User: How does a binder grip a surface where acidic side chains crowd around arginines, with a few nonpolar patches between them? The target is a RidA family protein from Streptomyces, and the design is an 85-residue minibinder.

Target: MTSDAVRRVQSGTPWEETFGFARAVAAGDRVLVAGTTAFKGDVLYGEGDPYEQAKVSFTSALDAIAELGLGPESVVRTRIHLSHQRDVDEVGRAHKEFFDAVRPVATVLVVDGFVDPRILVSVELEAYRGAVDS

Starting binder: EYYFEVEYKYGEYYLDMYNENGRYQAYFSYAIYDGDRVILDFDAYFSDDDDDYYSYYAYSFRFILDLNTGELTLISSSKSRRRVQ

This is the structural model for those sequences.
């Protein structure tokens, strides 16, 4: 990490190093958060529990944009990937708890699965700097 | 020990597993209908006790669901250790 204007967040997971990506990137006014799951370090929170996994995932993603200077009010888009259709209502409940006051656009997709099948939920956020400024 | 509940929703079967630590969702694999009974296979995935980030147990469960009574009977289970690249 340098002291120049490059603004990115690394969480230090092996995936970031192996695949060459950042947890979050600020690009001008746009902040993008990579696919975020309920892993914190080596520990998966909420095994078998899509609601808990969603809560942890959103919390971690919001922490990443906070490191880039933005709060949840700046989130304009969420994307949610699920391994199972039955989980949509529980994950939607978590989304509402975090974003009912913010109301970002949202996409929910059911996918064939994740590389680690213990993952039930992956979330991405998009935020814009100055969305609520003056 | 575990106990199990089955649900049919969205055209598929779902299996919930409960123990002293909570509720876990196993995922439907396939169903084979045999008269008034259906054979159901589910998969479940749990973290390794060794705290190995890349290892977990994969369980496969086979049940018979009696369509007349709703009775769910565990027929067999297997367990294997898997590693995520």
């Amino acid at each position: 990490m340098t002291s120049d204007a490059v603004r990115r967040v690394q969480s230090g997971t092996p995936w970031e190093e192996t695949f060459g990506f950042a947890r979050a990137v600020a690009a001008g006014d746009r902040v993008l958060v990579a696919g975020t799951t309920a892993f914190k370090g080596d520990v998966l929170y909420g095994e078998g529990d899509p609601y808990e996994q969603a809560k942890v995932s959103f919390t971690s993603a919001l922490d990443a944009i906070a490191e880039l200077g933005l709060g949840p009010e700046s989130v304009v888009r969420t994307r949610i990937h699920l391994s199972h259709q039955r989980d949509v209502d529980e994950v939607g409940r978590a989304h509402k708890e975090f974003f009912d006051a913010v109301r970002p656009v949202a996409t929910v997709l059911v996918v064939d699965g994740f590389v680690d099948p213990r993952i039930l939920v992956s979330v991405e956020l998009e935020a814009y700097r100055g969305a609520v400024d003056s | 020990e575990y106990y199990f509940e089955v649900e049919y929703k969205y055209g598929e079967y779902y299996l919930d597993m409960y123990n002293e630590n909570g509720r876990y969702q196993a995922y439907f694999s396939y169903a084979i209908y045999d008269g008034d009974r259906v054979i159901l296979d589910f998969d479940a995935y749990f973290s390794d006790d060794d705290d190995d980030y890349y290892s977990y147990y994969a369980y496969s469960f086979r049940f018979i669901l009696d369509l007349n009574t709703g009775e769910l009977t565990l027929i067999s289970s297997s367990k294997s250790r898997r590693r995520v690249q």

Expert: It has to satisfy opposite charges at close quarters. The target's R86 shares a helix with D87, D89 and E90, while its loops present E47, D49, P117 and R118. All the structures and binding effects discussed here are computed predictions, not laboratory measurements.

User: Does Q25->R + Y54->N in the binder raise binding?

Expert: It doesn't; predicted binding is flat. On strand 3, R25 replaces hydrogen bonds to target R86 and D87 with salt bridges to D87 and E90, but sits near the like charge of R86. Binder loop residue 54 loses its packing against target P14. Gains and losses may cancel, and the starting design remains the current lead.

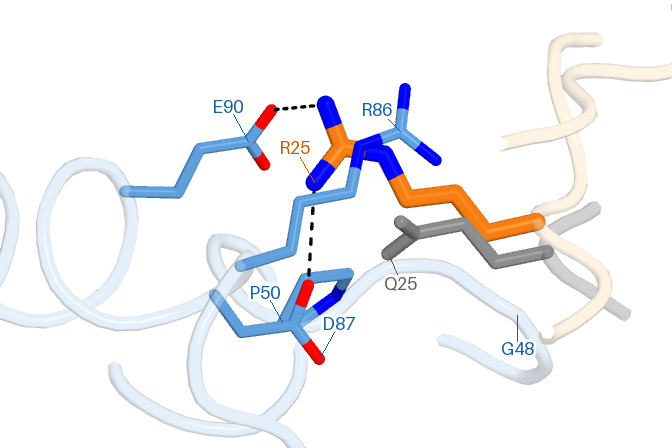
Q25->R, with the old side chain gray, the new one orange, and target G48, P50, R86, D87 and E90 blue. In every panel, a dashed line is a polar contact in that particular model; some don't hold up in repeat predictions, and the text doesn't count them.

User: Is Y10->S + D16->W tolerated without loss of affinity?

Expert: Yes, with modelled affinity about unchanged, though the pair is not kept. The binder gives up loop Y10's packing against target Q85 and R86, and the salt bridge from D16 on strand 2 to R86. Its pose shifts, and binder E12 now pairs with that arginine, perhaps compensating.

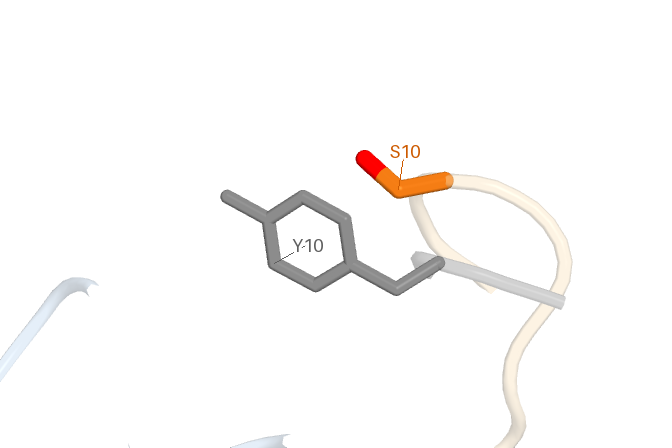
Y10->S, with the old binder laid onto the new pose and no target residue near enough to draw.

User: Would one expect R23->A + S55->R to bind less well than the current lead?

Expert: Yes, weaker binding is expected. Alanine removes strand 3's salt bridge to target E90, and the new arginine on strand 5 occupies a position that grazes target R118, where it might be repelled. This candidate has no reliable placement, so neither explanation is established.

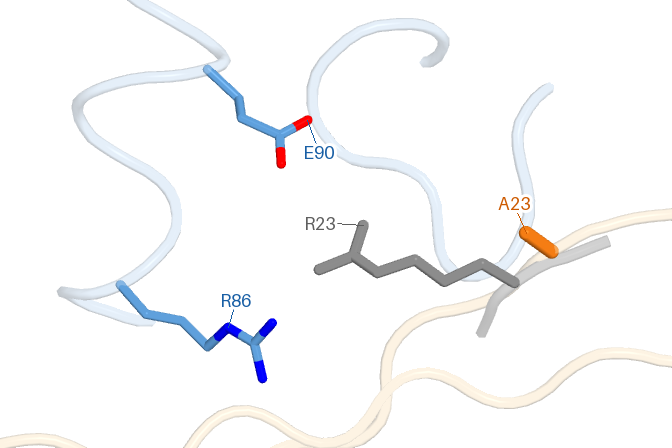
R23->A, with target R86 and E90.

User: Weaker or stronger: the binder with Y14->A + Y54->E?

Expert: Weaker, by prediction. In the current lead, Y14 on strand 2 lies against target R86 and hydrogen-bonds to its backbone, while Y54 rests on target P14. Both rings go at once, and the binding geometry becomes too uncertain to show which matters.

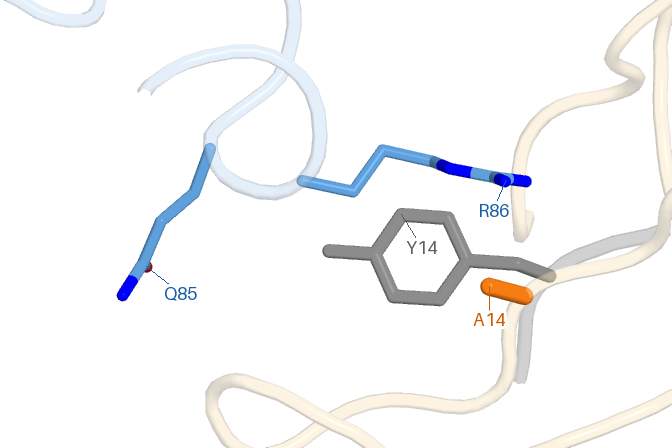
Y14->A, with target Q85 and R86.

User: Does Q25->R + Y53->P hurt or help?

Expert: It helps predicted binding, and this candidate becomes the current lead. R25 again bridges target D87 and E90 and forms a backbone hydrogen bond with G48, while binder R23 gains target D49. In the loop, proline loses tyrosine's contact with target F39 but keeps the packing against D42 and the backbone hydrogen bond to R118. Proline may steady the loop, but the earlier R25 candidate also changed Y54, so no substitution is isolated.

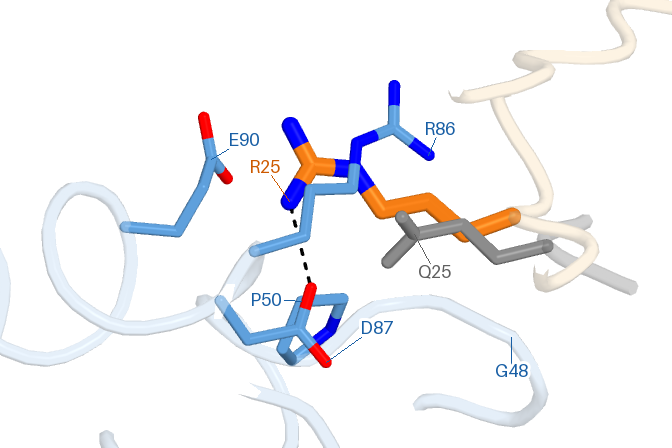
Q25->R, with target G48, P50, R86, D87 and E90.

User: Choose one label for D16->S + S47->Y: beneficial, detrimental or neutral.

Expert: Detrimental, with a large predicted loss and no dependable pose. The binder's S47, on strand 4, hydrogen-bonds to target E47 and R118, and a bulky ring plausibly cannot fit there. The D16 salt bridge to target R86 goes too, although an earlier candidate tolerates that loss.

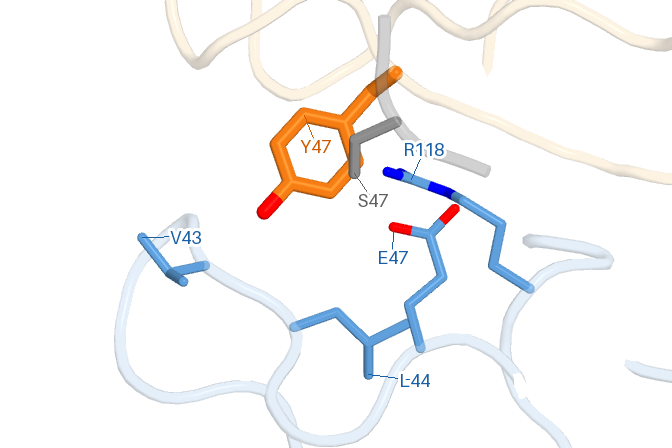
S47->Y, with target V43, L44, E47 and R118.

User: Does D16->K + Y27->P raise binding?

Expert: It doesn't; it lowers computed binding. K16 finds no lasting partner in place of target R86. On strand 3, Y27 lies against target H84, D87 and L120 and hydrogen-bonds to D87, whereas proline only brushes R86. Lacking a backbone NH, proline may also disturb the strand.

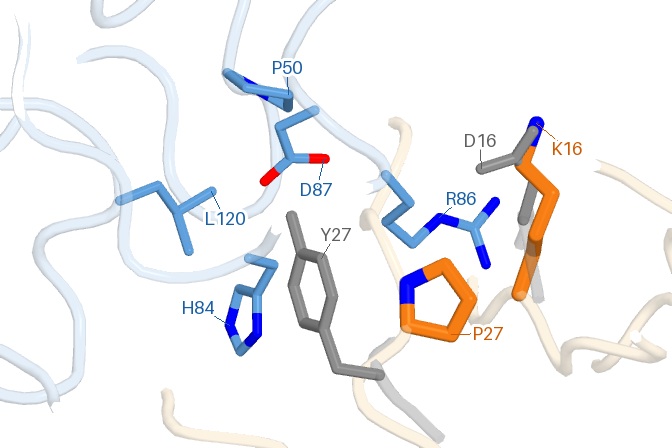
Y27->P and D16->K, with target P50, H84, R86, D87 and L120.

User: Is K9->Y + A26->E tolerated?

Expert: No, predicted affinity falls. On strand 1, position 9 trades a salt bridge with target D89 for packing against R86. On strand 3, E26 pairs with target R86, which alanine hardly reaches, but also approaches the target's D87 and E90. Repulsion there may outweigh the new bridge.

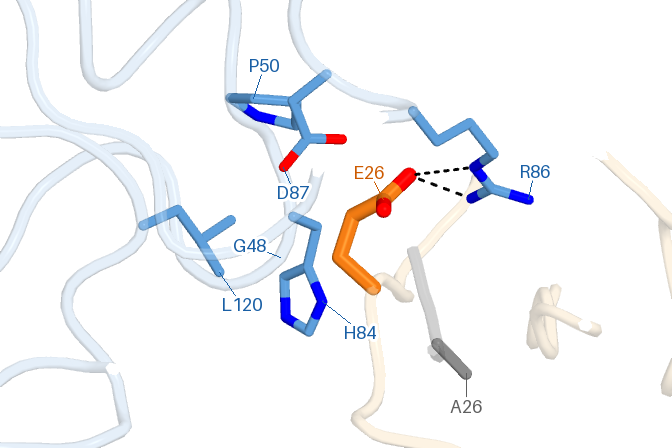
A26->E, with target residues including R86 and D87.

User: Should one anticipate weaker binding from F46->M + P53->G?

Expert: Yes, weaker binding is predicted. F46 on strand 4 rests against target E47, which methionine only skims. G53 keeps the backbone hydrogen bond to target R118 but loses the contact with D42. Reduced packing at either position, or a floppier loop, could be responsible.

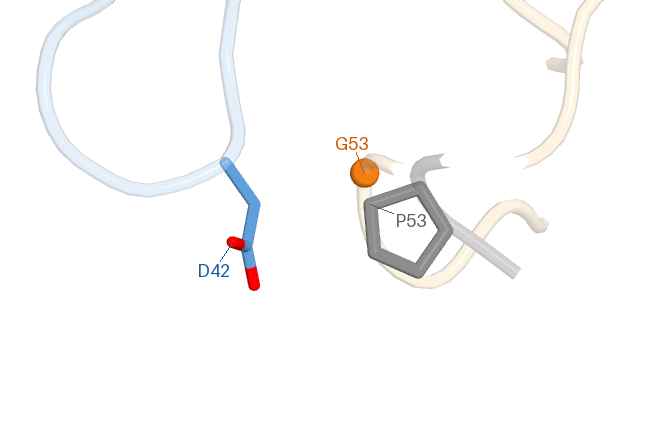
P53->G, with target D42.

User: Weaker or stronger with F46->N + S47->K?

Expert: Far weaker in the prediction, with no trustworthy arrangement of the complex. Both original residues contact target E47. Lysine might seem to suit that acid, but serine also bonds to target R118, which would repel it. Both candidates that enlarge S47 fare very poorly, suggesting limited room, though each carries a second substitution.

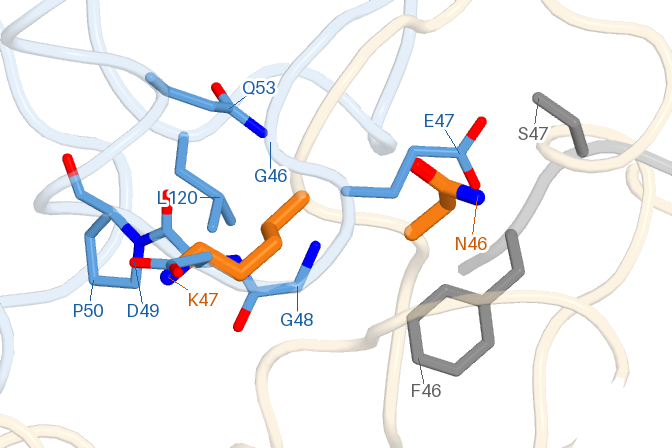
S47->K and F46->N laid onto the earlier design's pose, with target residues including E47, G48 and D49.

User: Does E7->R + Y54->K hurt or help?

Expert: It is predicted to help, and both substitutions join the current lead. Their own contacts don't explain why: position 7 on strand 1 loses a marginal contact with target R86, and K54 merely grazes target R118. Elsewhere, binder Y10 gains packing against target D89, and binder E12 replaces D16 as the salt-bridge partner of target R86.

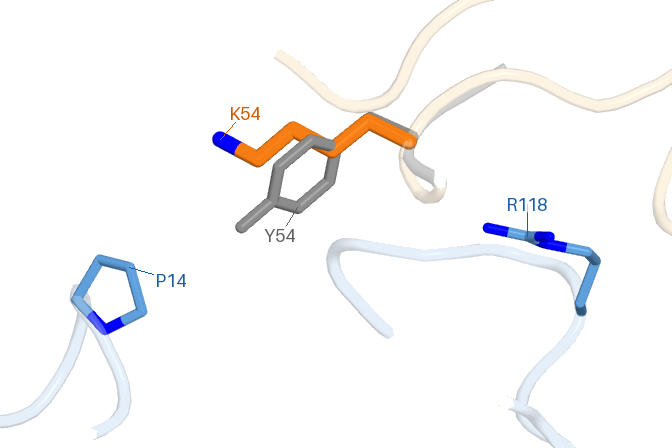
Y54->K, with target P14 and R118.

User: Beneficial, detrimental or neutral: Y14->F + Y45->S?

Expert: Neutral, as modelled, so the current lead stands. F14 no longer holds against target R86. On strand 4, S45 keeps tyrosine's contact with target P117 but not with R118. Neither tyrosine appears essential here.

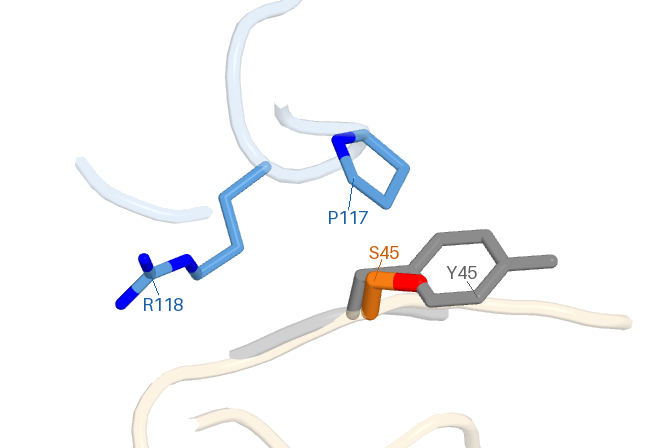
Y45->S, with target P117 and R118.

User: Does R23->L + R25->F raise binding?

Expert: No, it lowers predicted binding. The two arginines' salt bridges to target D49, D87 and E90 disappear. F25 keeps the backbone bond to target G48 and lies against P50, R86 and E90, while L23 scarcely reaches the target. Nonpolar packing seems a poor replacement for charge pairing on this acidic patch.

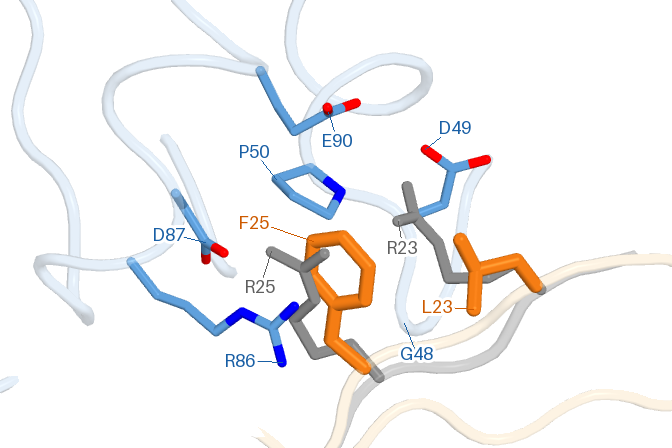
R25->F and R23->L, with target G48, D49, P50, R86, D87 and E90.

User: Is Y14->S tolerated without loss of affinity?

Expert: Yes, and computed affinity even improves, making this the current lead. Serine still packs against target R86 and adds a hydrogen bond to it, although binder E12 loses its salt bridge there. This substitution earns the credit alone. A compact hydroxyl group may suit the arginine, something neither alanine nor phenylalanine offers.

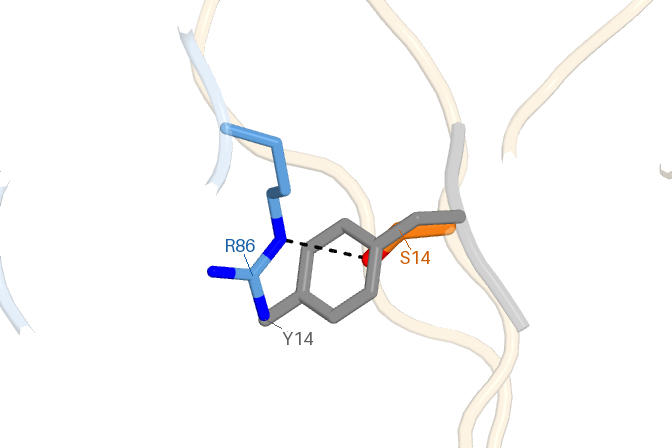
Y14->S, with target R86.

User: Would one expect Y27->L to bind less well?

Expert: Yes, far weaker binding is expected. Leucine still touches target H84 but loses the packing against D87 and L120 and the hydrogen bond to D87. Binder S14, R23 and Y24 also lose contacts, suggesting that tyrosine's ring and hydroxyl help seat the wider interface.

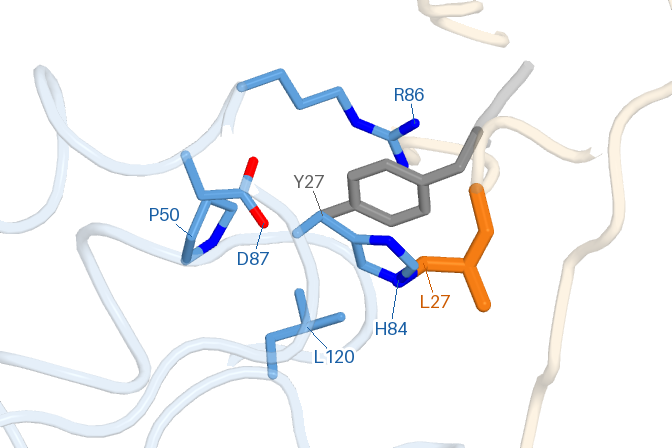
Y27->L, with target P50, H84, R86, D87 and L120.

User: Weaker or stronger with P53->L?

Expert: Weaker, as predicted. Leucine keeps the contact with target D42, but the backbone hydrogen bond to R118 is lost, as is binder V84's packing against target D116. Together with the glycine result, this suggests that proline supplies both packing and a useful loop shape.

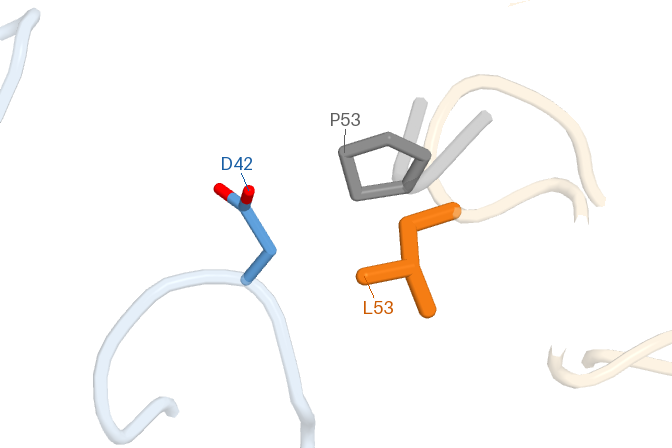
P53->L, with target D42.

User: Which design comes out best, and what does this target want from a binder?

Expert: The best carries E7->R + Y14->S + Q25->R + Y53->P + Y54->K. It is predicted to bind far better than the start, with a confidently modelled interface.

Final binder: EYYFEVRYKYGEYSLDMYNENGRYRAYFSYAIYDGDRVILDFDAYFSDDDDDPKSYYAYSFRFILDLNTGELTLISSSKSRRRVQ

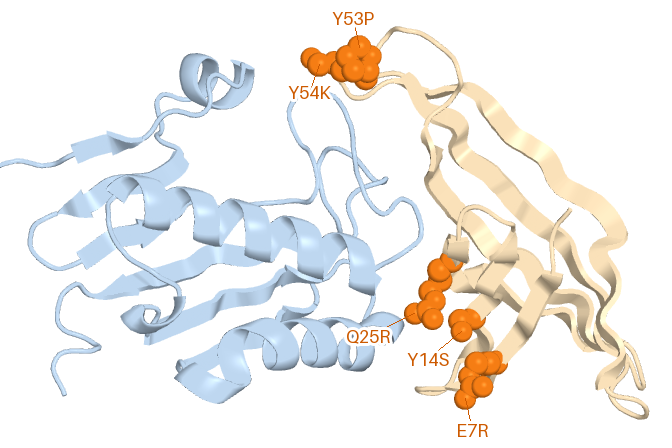
The final complex, with the target pale blue, the binder pale orange and side chains that differ from the start as orange spheres.

The predictions favor positive side chains facing the target's acids: binder R23 and R25 against D49, D87 and E90, and binder K9 against D89. They favor tyrosine at 27, spanning target H84, D87 and L120, and proline at 53, beside target D42 and R118. Small hydroxyl side chains suit position 14, next to target R86, and apparently position 47, between target E47 and R118. Binder Y10, Y24, Y45, Y56 and V84 supply the surrounding packing.

The clearest things to avoid are leucine at 27 or 53. Paired substitutions also argue, less directly, against bulk at 47, nonpolar replacements for the arginines at 23 and 25, and an acid at 26, where reaching target R86 means approaching its acidic neighbours too.